The target is a DUF309 domain-containing protein from Bacillales, possibly a single domain of it. The site is a mostly helical surface where acidic side chains lie beside aromatic and aliphatic ones. The binder is a 121-residue nanobody, numbered sequentially rather than by an antibody scheme.

Target sequence: MGHSPSGYPPLYVDFLYYFNVKQDYYECHEVLEELWLEEGRERFYQGLLQVAVGLYHFQNGNVGGALKMMRGALDKLSNYPDPVWMGIDLCQVKRRTKEYLEKLEQFQAKPFSFYAFEIQVTDEELRKRVEQRGR

Starting nanobody: EVQLVESGGGLVQAGGSLRLSCAASGRTFSISRMGWFRQAPGKERTFVARIRLRLGITYYADSVKGRFTISRDNAKNTVYLQMNSLKPEDTAIYYCAAGLFSGEVGVPYYWGQGTQVTVSS

Backbone model:
């Protein structure tokens, strides 16, 4: 099946799968970059890309890169005020990203270890598609 | 910093095949995807095929699906475009392109110099 009748792009489903299920932030970048090229230059996709790349950088010991990405992510996602957007709890994403940014800004004084977080998928059809992607 | 060198272009009759190669050199560690675009006479450059290097996932333009195959040799930093069942409308300059893993958006691809493919009827 190459198309989704729900209107969510397949690459968006792939992103949520890589982010939530695989914690593969490198592939998150790849699918969101492709989605951005195909669907236009939406700041939303850029913002989500920067969340994932920020996590990738921190996971690999690059605190400065993570800091830059988390700042960029919040800047771009600030253009989307709805707490639920594109089938996810965007308020939760912004909150988790802000928590990460605040810890990164204080990293020299208060070092901490990488931790993942899950994007809460609120749309039931989207959630089912992400779950089925792994089968 | 990244250099792309295409080879394998030429003149071929309709129905024939060609295999293009693109070797990347320089600071290749950040290259995450490579692909092919083409520019026909009087037209804009258009997407042909792309491969994500880490997982090998491929993408094709509808006009070439089933006829063209992109593949990679990561040890040689090289990608290939196998072009079968060639048609005169495939005549174009074929450009290799490389995209980087980056948190910056809109970063231009690195481009090769292009190789001419001419398909005669």
């Amino acid at each position: 099946m190459g198309h989704s009748p729900s209107g969510y792009p397949p690459l968006y489903v792939d992103f949520l799968y890589y982010f939530n299920v695989k914690q593969d932030y490198y592939e998150c970048h790849e699918v969101l970059e492709e989605l951005w090229l195909e669907e236009g230059r939406e700041r939303f996709y850029q913002g989500l890309l920067q969340v994932a790349v920020g996590l990738y950088h921190f996971q690999n010991g690059n605190v400065g890169g993570a800091l830059k990405m988390m700042r960029g992510a919040l800047d771009k996602l600030s253009n989307y005020p709805d707490p639920v957007w594109m089938g996810i709890d965007l308020c939760q994403v912004k909150r988790r990203t802000k928590e990460y940014l605040e810890k990164l800004e204080q990293f020299q004084a208060k070092p901490f270890s990488f931790y993942a977080f899950e994007i809460q998928v609120t749309d039931e059809e989207l959630r089912k598609r992400v779950e089925q992607r792994g089968r | 910093e990244v250099q792309l060198v295409e080879s394998g272009g030429g003149l071929v009759q309709a129905g024939g095949s060609l295999r293009l190669s693109c070797a990347a050199s320089g600071r290749t560690f950040s290259i995450s995807r490579m692909g092919w675009f083409r520019q026909a006479p009087g037209k804009e450059r258009t997407f042909v095929a792309r491969i994500r290097l880490r997982l090998g996932i491929t993408y094709y333009a509808d006009s070439v699906k089933g006829r063209f195959t992109i593949s990679r040799d990561n040890a040689k930093n090289t990608v290939y475009l196998q072009m079968n069942s060639l048609k005169p409308e495939d005549t174009a300059i074929y450009y290799c392109a490389a995209g980087l893993f980056s948190g910056e958006v809109g970063v231009p691809y690195y481009w090769g110099q292009g190789t001419q493919v001419t398909v005669s009827s």

All structures and binding outcomes here are computed, and none comes from an experiment. Each design mutates the parent, meaning the best nanobody so far, and is compared with it.

Problem: What does G99R do in CDR3?

Solution: It is predicted to improve binding, and this design becomes the parent. Gly99 has no steady contact, whereas arginine lies against target Glu33 and forms a salt bridge with it. The loop also gains backbone hydrogen bonds to target His29 and Glu33. A positive charge probably suits this acidic surface and helps seat CDR3.

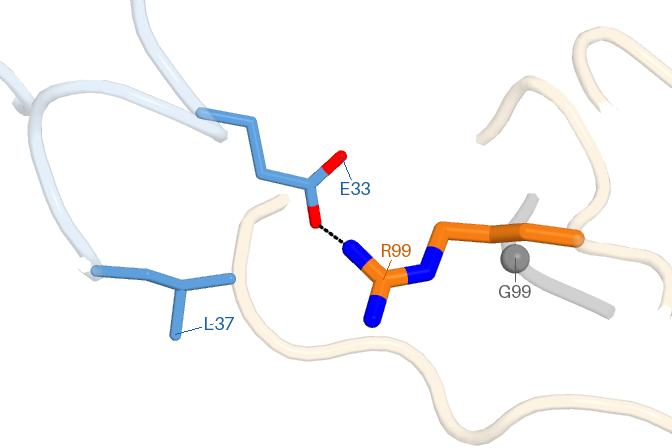
G99R beside Glu33 and Leu37, with the old side chain gray, the new one orange and target residues blue. Only one of the repeated predictions is pictured each time, with dashes for its possible hydrogen bonds; the text follows the consensus of the predictions, so the two can differ.

Problem: How does R52K+Y59M+R99A, spanning CDR2 and CDR3, fare?

Solution: The combination is predicted to weaken binding, so the parent stays. Lys52 keeps arginine's salt bridge to target Glu27 and adds one to Glu34, but no longer rests on Glu30. Met59 loses tyrosine's faint contact with target Leu11 and Glu34, and Ala99 gives up the Glu33 salt bridge. That last loss is a plausible cause, though the mutations are not separated.

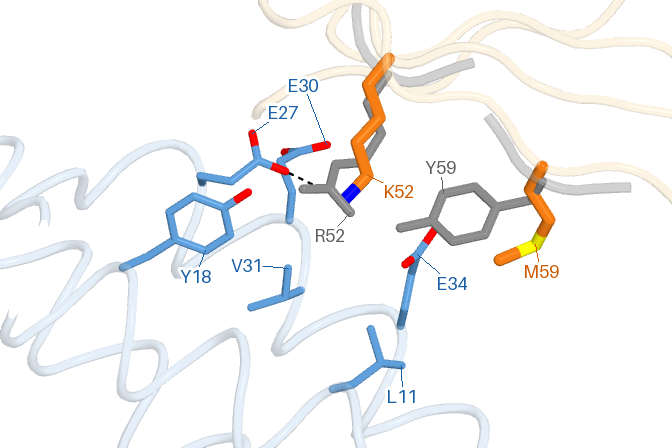
R52K and Y59M with target Leu11, Tyr18, Glu27, Glu30 and Glu34.

Problem: What follows from S32L in CDR1?

Solution: This is predicted to be severely damaging and is dropped. Ser32 sits against target Tyr26 and hydrogen-bonds to Glu30; with leucine, no reliable binding arrangement emerges. Leucine cannot make that side-chain bond and may be too bulky here.

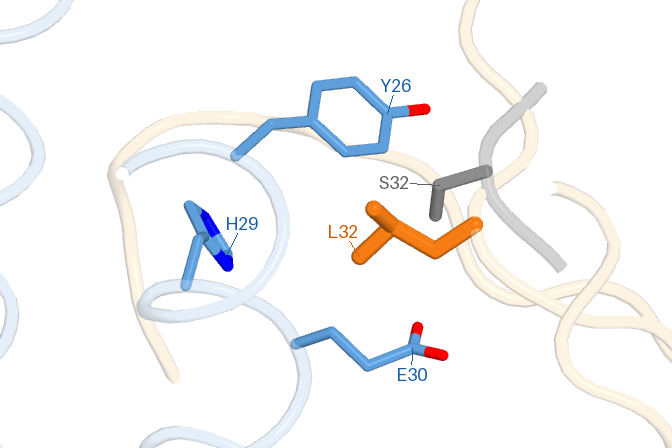
S32L with target Tyr26, His29 and Glu30.

Problem: What is the effect of G103P+V105F+G106M in CDR3?

Solution: Together they are predicted to strengthen binding, giving a new parent. Gly103 only grazes the target, while proline packs against its Val53 and His57. Met106 trades glycine's backbone hydrogen bond to target Glu33 for side-chain contact with Glu33, Trp36 and Leu37. Phe105 has no steady contact, although valine touched target Glu33, Trp36, Gln46 and Leu49. Binder Arg33 also gains a salt bridge to target Glu34. New nonpolar packing may outweigh the losses, but this design alone cannot apportion credit.

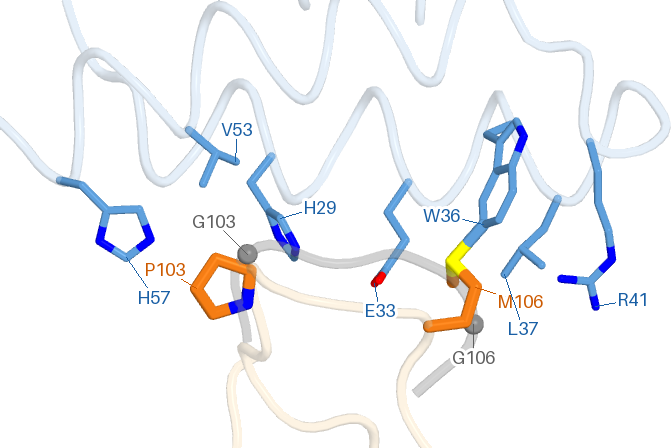
G103P and G106M with target Glu33, Trp36, Leu37, Val53 and His57.

Problem: How does F101S in CDR3 affect binding?

Solution: It is predicted to impair binding sharply, and the parent stands. Phe101 nestles among target Tyr26, His29 and Tyr56, whereas the serine design yields no trustworthy model of the complex. A small polar side chain presumably leaves this aromatic cluster unfilled.

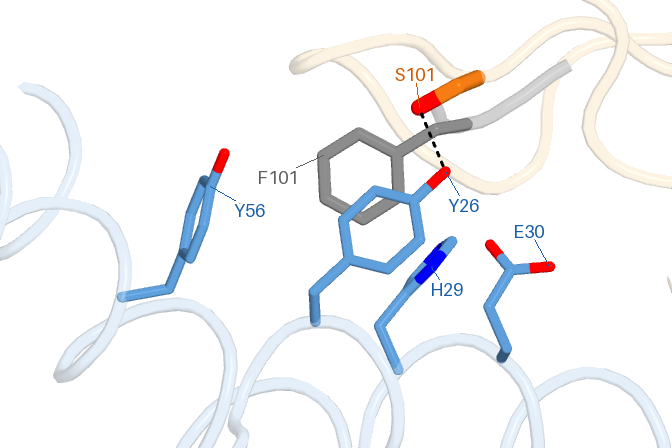
F101S with target Tyr26, His29, Glu30 and Tyr56.

Problem: What happens with F101I?

Solution: Binding is predicted to weaken greatly, so Phe101 stays. Its packing with the target's rings again gives way to an uncertain pose. Isoleucine is hydrophobic but branched, which suggests that shape matters as well as nonpolar character.

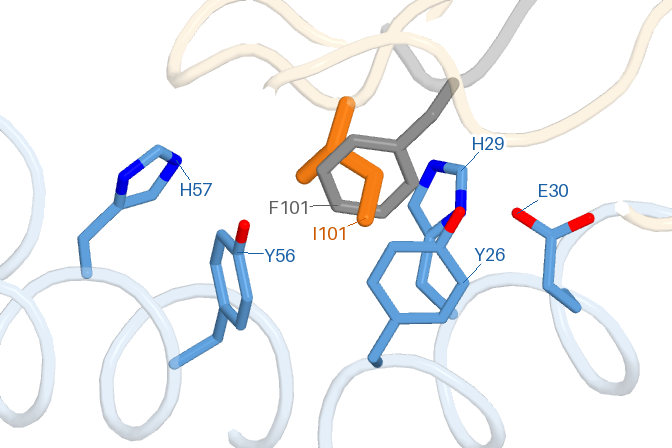
F101I with target Tyr26, His29 and Tyr56.

Problem: And what does F101H do?

Solution: It too is predicted to be highly damaging and is discarded. Histidine still touches target Tyr26 and His29, and adds hydrogen bonds to His29 and Glu30, but loses Tyr56. Taken together, the substitutions suggest that this position needs a large, flat, nonpolar ring, for which added hydrogen bonds do not compensate.

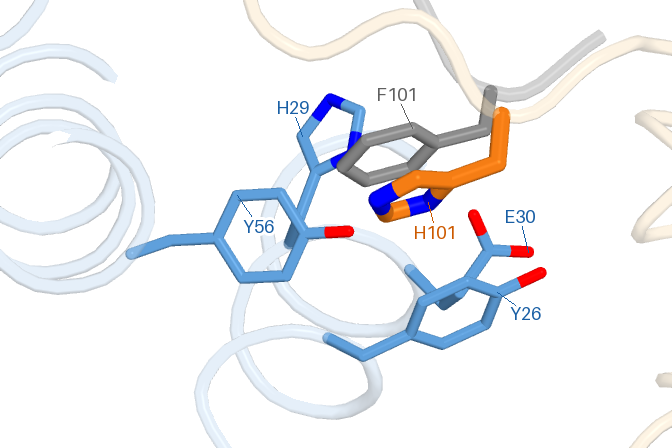
F101H with target Tyr26, His29, Glu30 and Tyr56.

Problem: What comes of P103G, restoring the starting residue in CDR3?

Solution: The reversal is predicted to impair binding, and proline is kept. Packing against target Val53 and His57 fades to glancing contact. Binder Phe105 now reaches target Trp36, Gln46 and Leu49, but binder Arg52 loses a hydrogen bond to target Tyr18. This isolates a benefit of Pro103, probably from its compact ring and stiffer backbone.

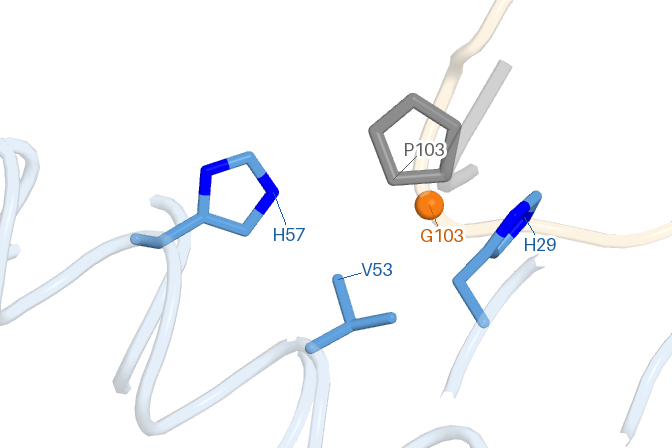
P103G with target His29, Val53 and His57.

Problem: How does V107T in CDR3 compare with the parent?

Solution: It is predicted to weaken binding and is not retained. Neither valine nor the similarly shaped but polar threonine steadily touches the target, so the contacts leave this result unexplained.

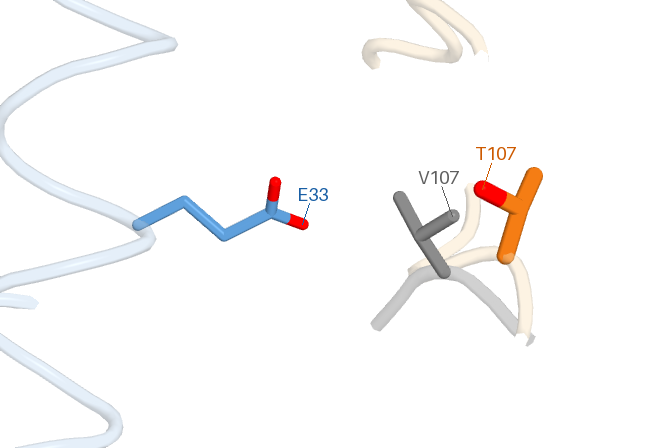
V107T near target Glu33.

Problem: What does M106W do in CDR3?

Solution: It is predicted to be tolerated, with binding about unchanged, so Met106 stays. Tryptophan covers the same target residues, Glu33, Trp36 and Leu37, while binder Arg33 and Arg50 lose contacts with target Glu34. The patch seems to accept either large hydrophobic side chain.

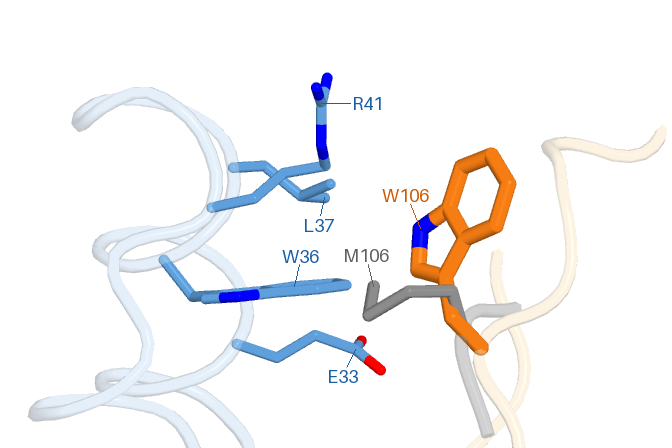
M106W with target Glu33, Trp36, Leu37 and Arg41.

Problem: How does S102L+P103W+V107H in CDR3 fare?

Solution: This set is predicted to impair binding severely, leaving the parent in place. Leu102 loses serine's backbone hydrogen bond to target His29, Trp103 keeps proline's contact with His57 but not Val53, and His107, like valine, has no steady partner. Binder Ser32 also slips off target Tyr26. The added bulk may displace the loops, but no single mutation can be blamed.

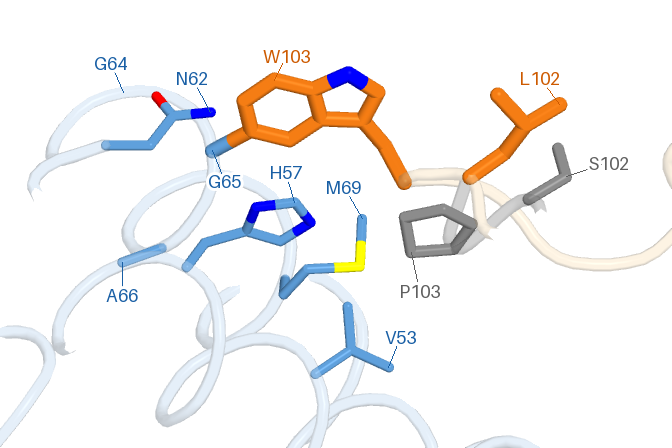
S102L and P103W with target Val53, His57 and Met69.

Problem: What is the effect of R54Q in CDR2?

Solution: Binding is predicted to weaken drastically, and the mutation is dropped. Arg54 forms salt bridges with target Asp24 and Glu27 and lies along Tyr26 and Glu27. With glutamine, shorter and uncharged, the nanobody finds no dependable pose, suggesting that arginine's charge and reach anchor CDR2.

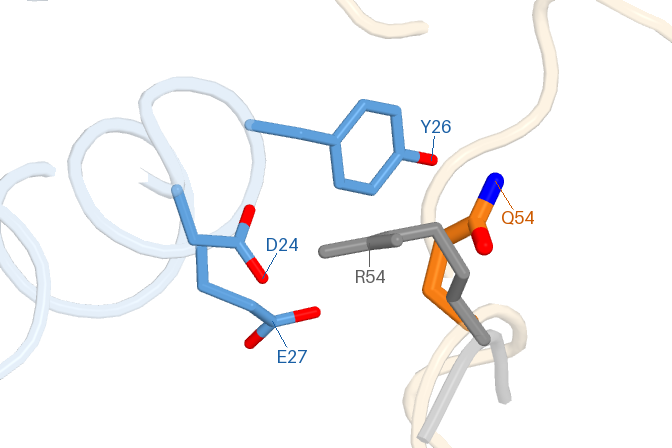
R54Q with target Asp24, Tyr26 and Glu27.

Problem: What follows from S102A in CDR3?

Solution: The mutation is predicted to be tolerated without a gain, so the parent is unchanged. The backbone hydrogen bond to target His29 disappears and binder Pro103 leaves target His57, while binder Arg33 gains packing on target Glu34. Serine's hydroxyl appears dispensable.

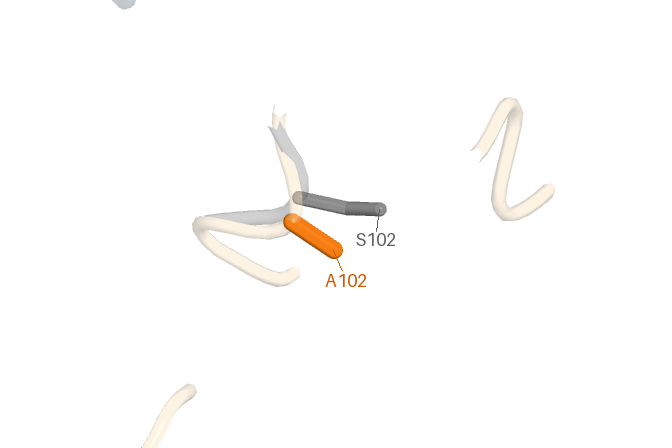
S102A, with no target residue close enough to be drawn.

Problem: What does P103G+M106F+V107G do in CDR3?

Solution: The combination is predicted to be damaging and is set aside. Gly103 swaps proline's packing for a backbone hydrogen bond to target His57. Phe106 keeps methionine's packing on target Trp36 but not on Glu33 or Leu37, and the backbones of Phe106 and Gly107 now hydrogen-bond to Glu33. Losing proline may account for the decline, since P103G alone is also unfavorable.

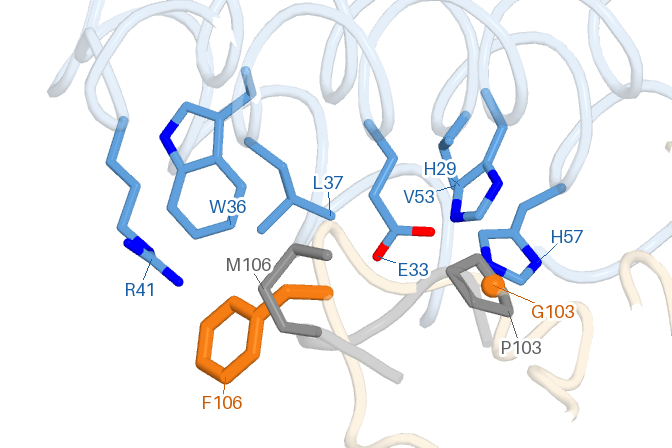
P103G and M106F with target Glu33, Trp36, Leu37, Val53 and His57.

Problem: How does E104D in CDR3 affect binding?

Solution: It is predicted to be advantageous, and this design becomes the parent. Glu104 forms a salt bridge with target Lys68, whereas the shorter aspartate hydrogen-bonds to His57. Binder Arg99 gains a salt bridge to target Glu34, although binder Pro103 and Met106 lose contact with target His57 and Leu37, respectively. The shorter side chain may let the loop settle more favorably.

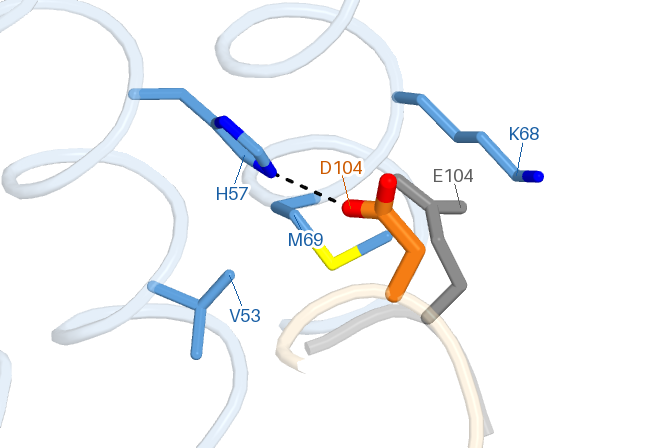
E104D with target Val53, His57, Lys68 and Met69.

The best design overall carries G99R+G103P+E104D+V105F+G106M. It is predicted to bind far better than the starting nanobody, and its interface is modelled with confidence.

Final nanobody: EVQLVESGGGLVQAGGSLRLSCAASGRTFSISRMGWFRQAPGKERTFVARIRLRLGITYYADSVKGRFTISRDNAKNTVYLQMNSLKPEDTAIYYCAARLFSPDFMVPYYWGQGTQVTVSS

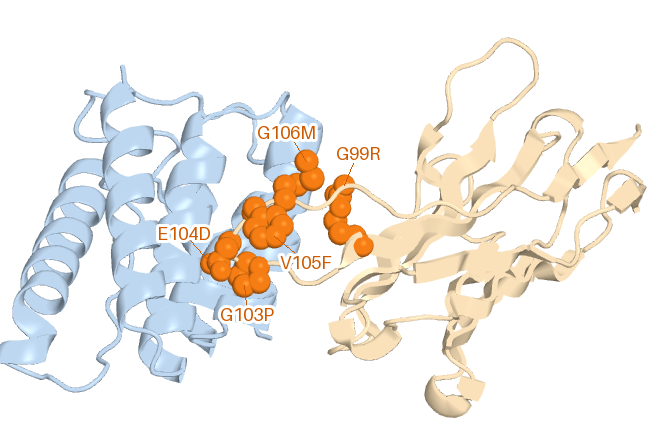
The final complex, with the target pale blue, the binder pale orange and side chains that differ from the start as orange spheres.

The predictions favor a binder that meets the target's acidic stretch of Asp24, Glu27, Glu30, Glu33 and Glu34 with positive side chains. Arginines at binder positions 33, 50, 52, 54 and 99 supply these, with single mutations supporting Arg54 and Arg99. Small, polar Ser32 suits the spot beside target Tyr26 and Glu30.

They also favor a nonpolar aromatic ring at binder position 101, against target Tyr26, His29 and Tyr56. Nearby, the preferences are proline at 103 on target Val53, aspartate at 104 for target His57, and methionine or tryptophan at 106 on target Trp36. Position 102 accepts serine or alanine, while Phe105 has no demonstrated benefit of its own.

The changes to avoid, by these predictions, are removing the charge at 54, placing leucine at 32, replacing Phe101 with serine, isoleucine or histidine, and returning 103 to glycine. Threonine at 107 is also disfavored, as, less certainly, is added bulk at 102 and 103.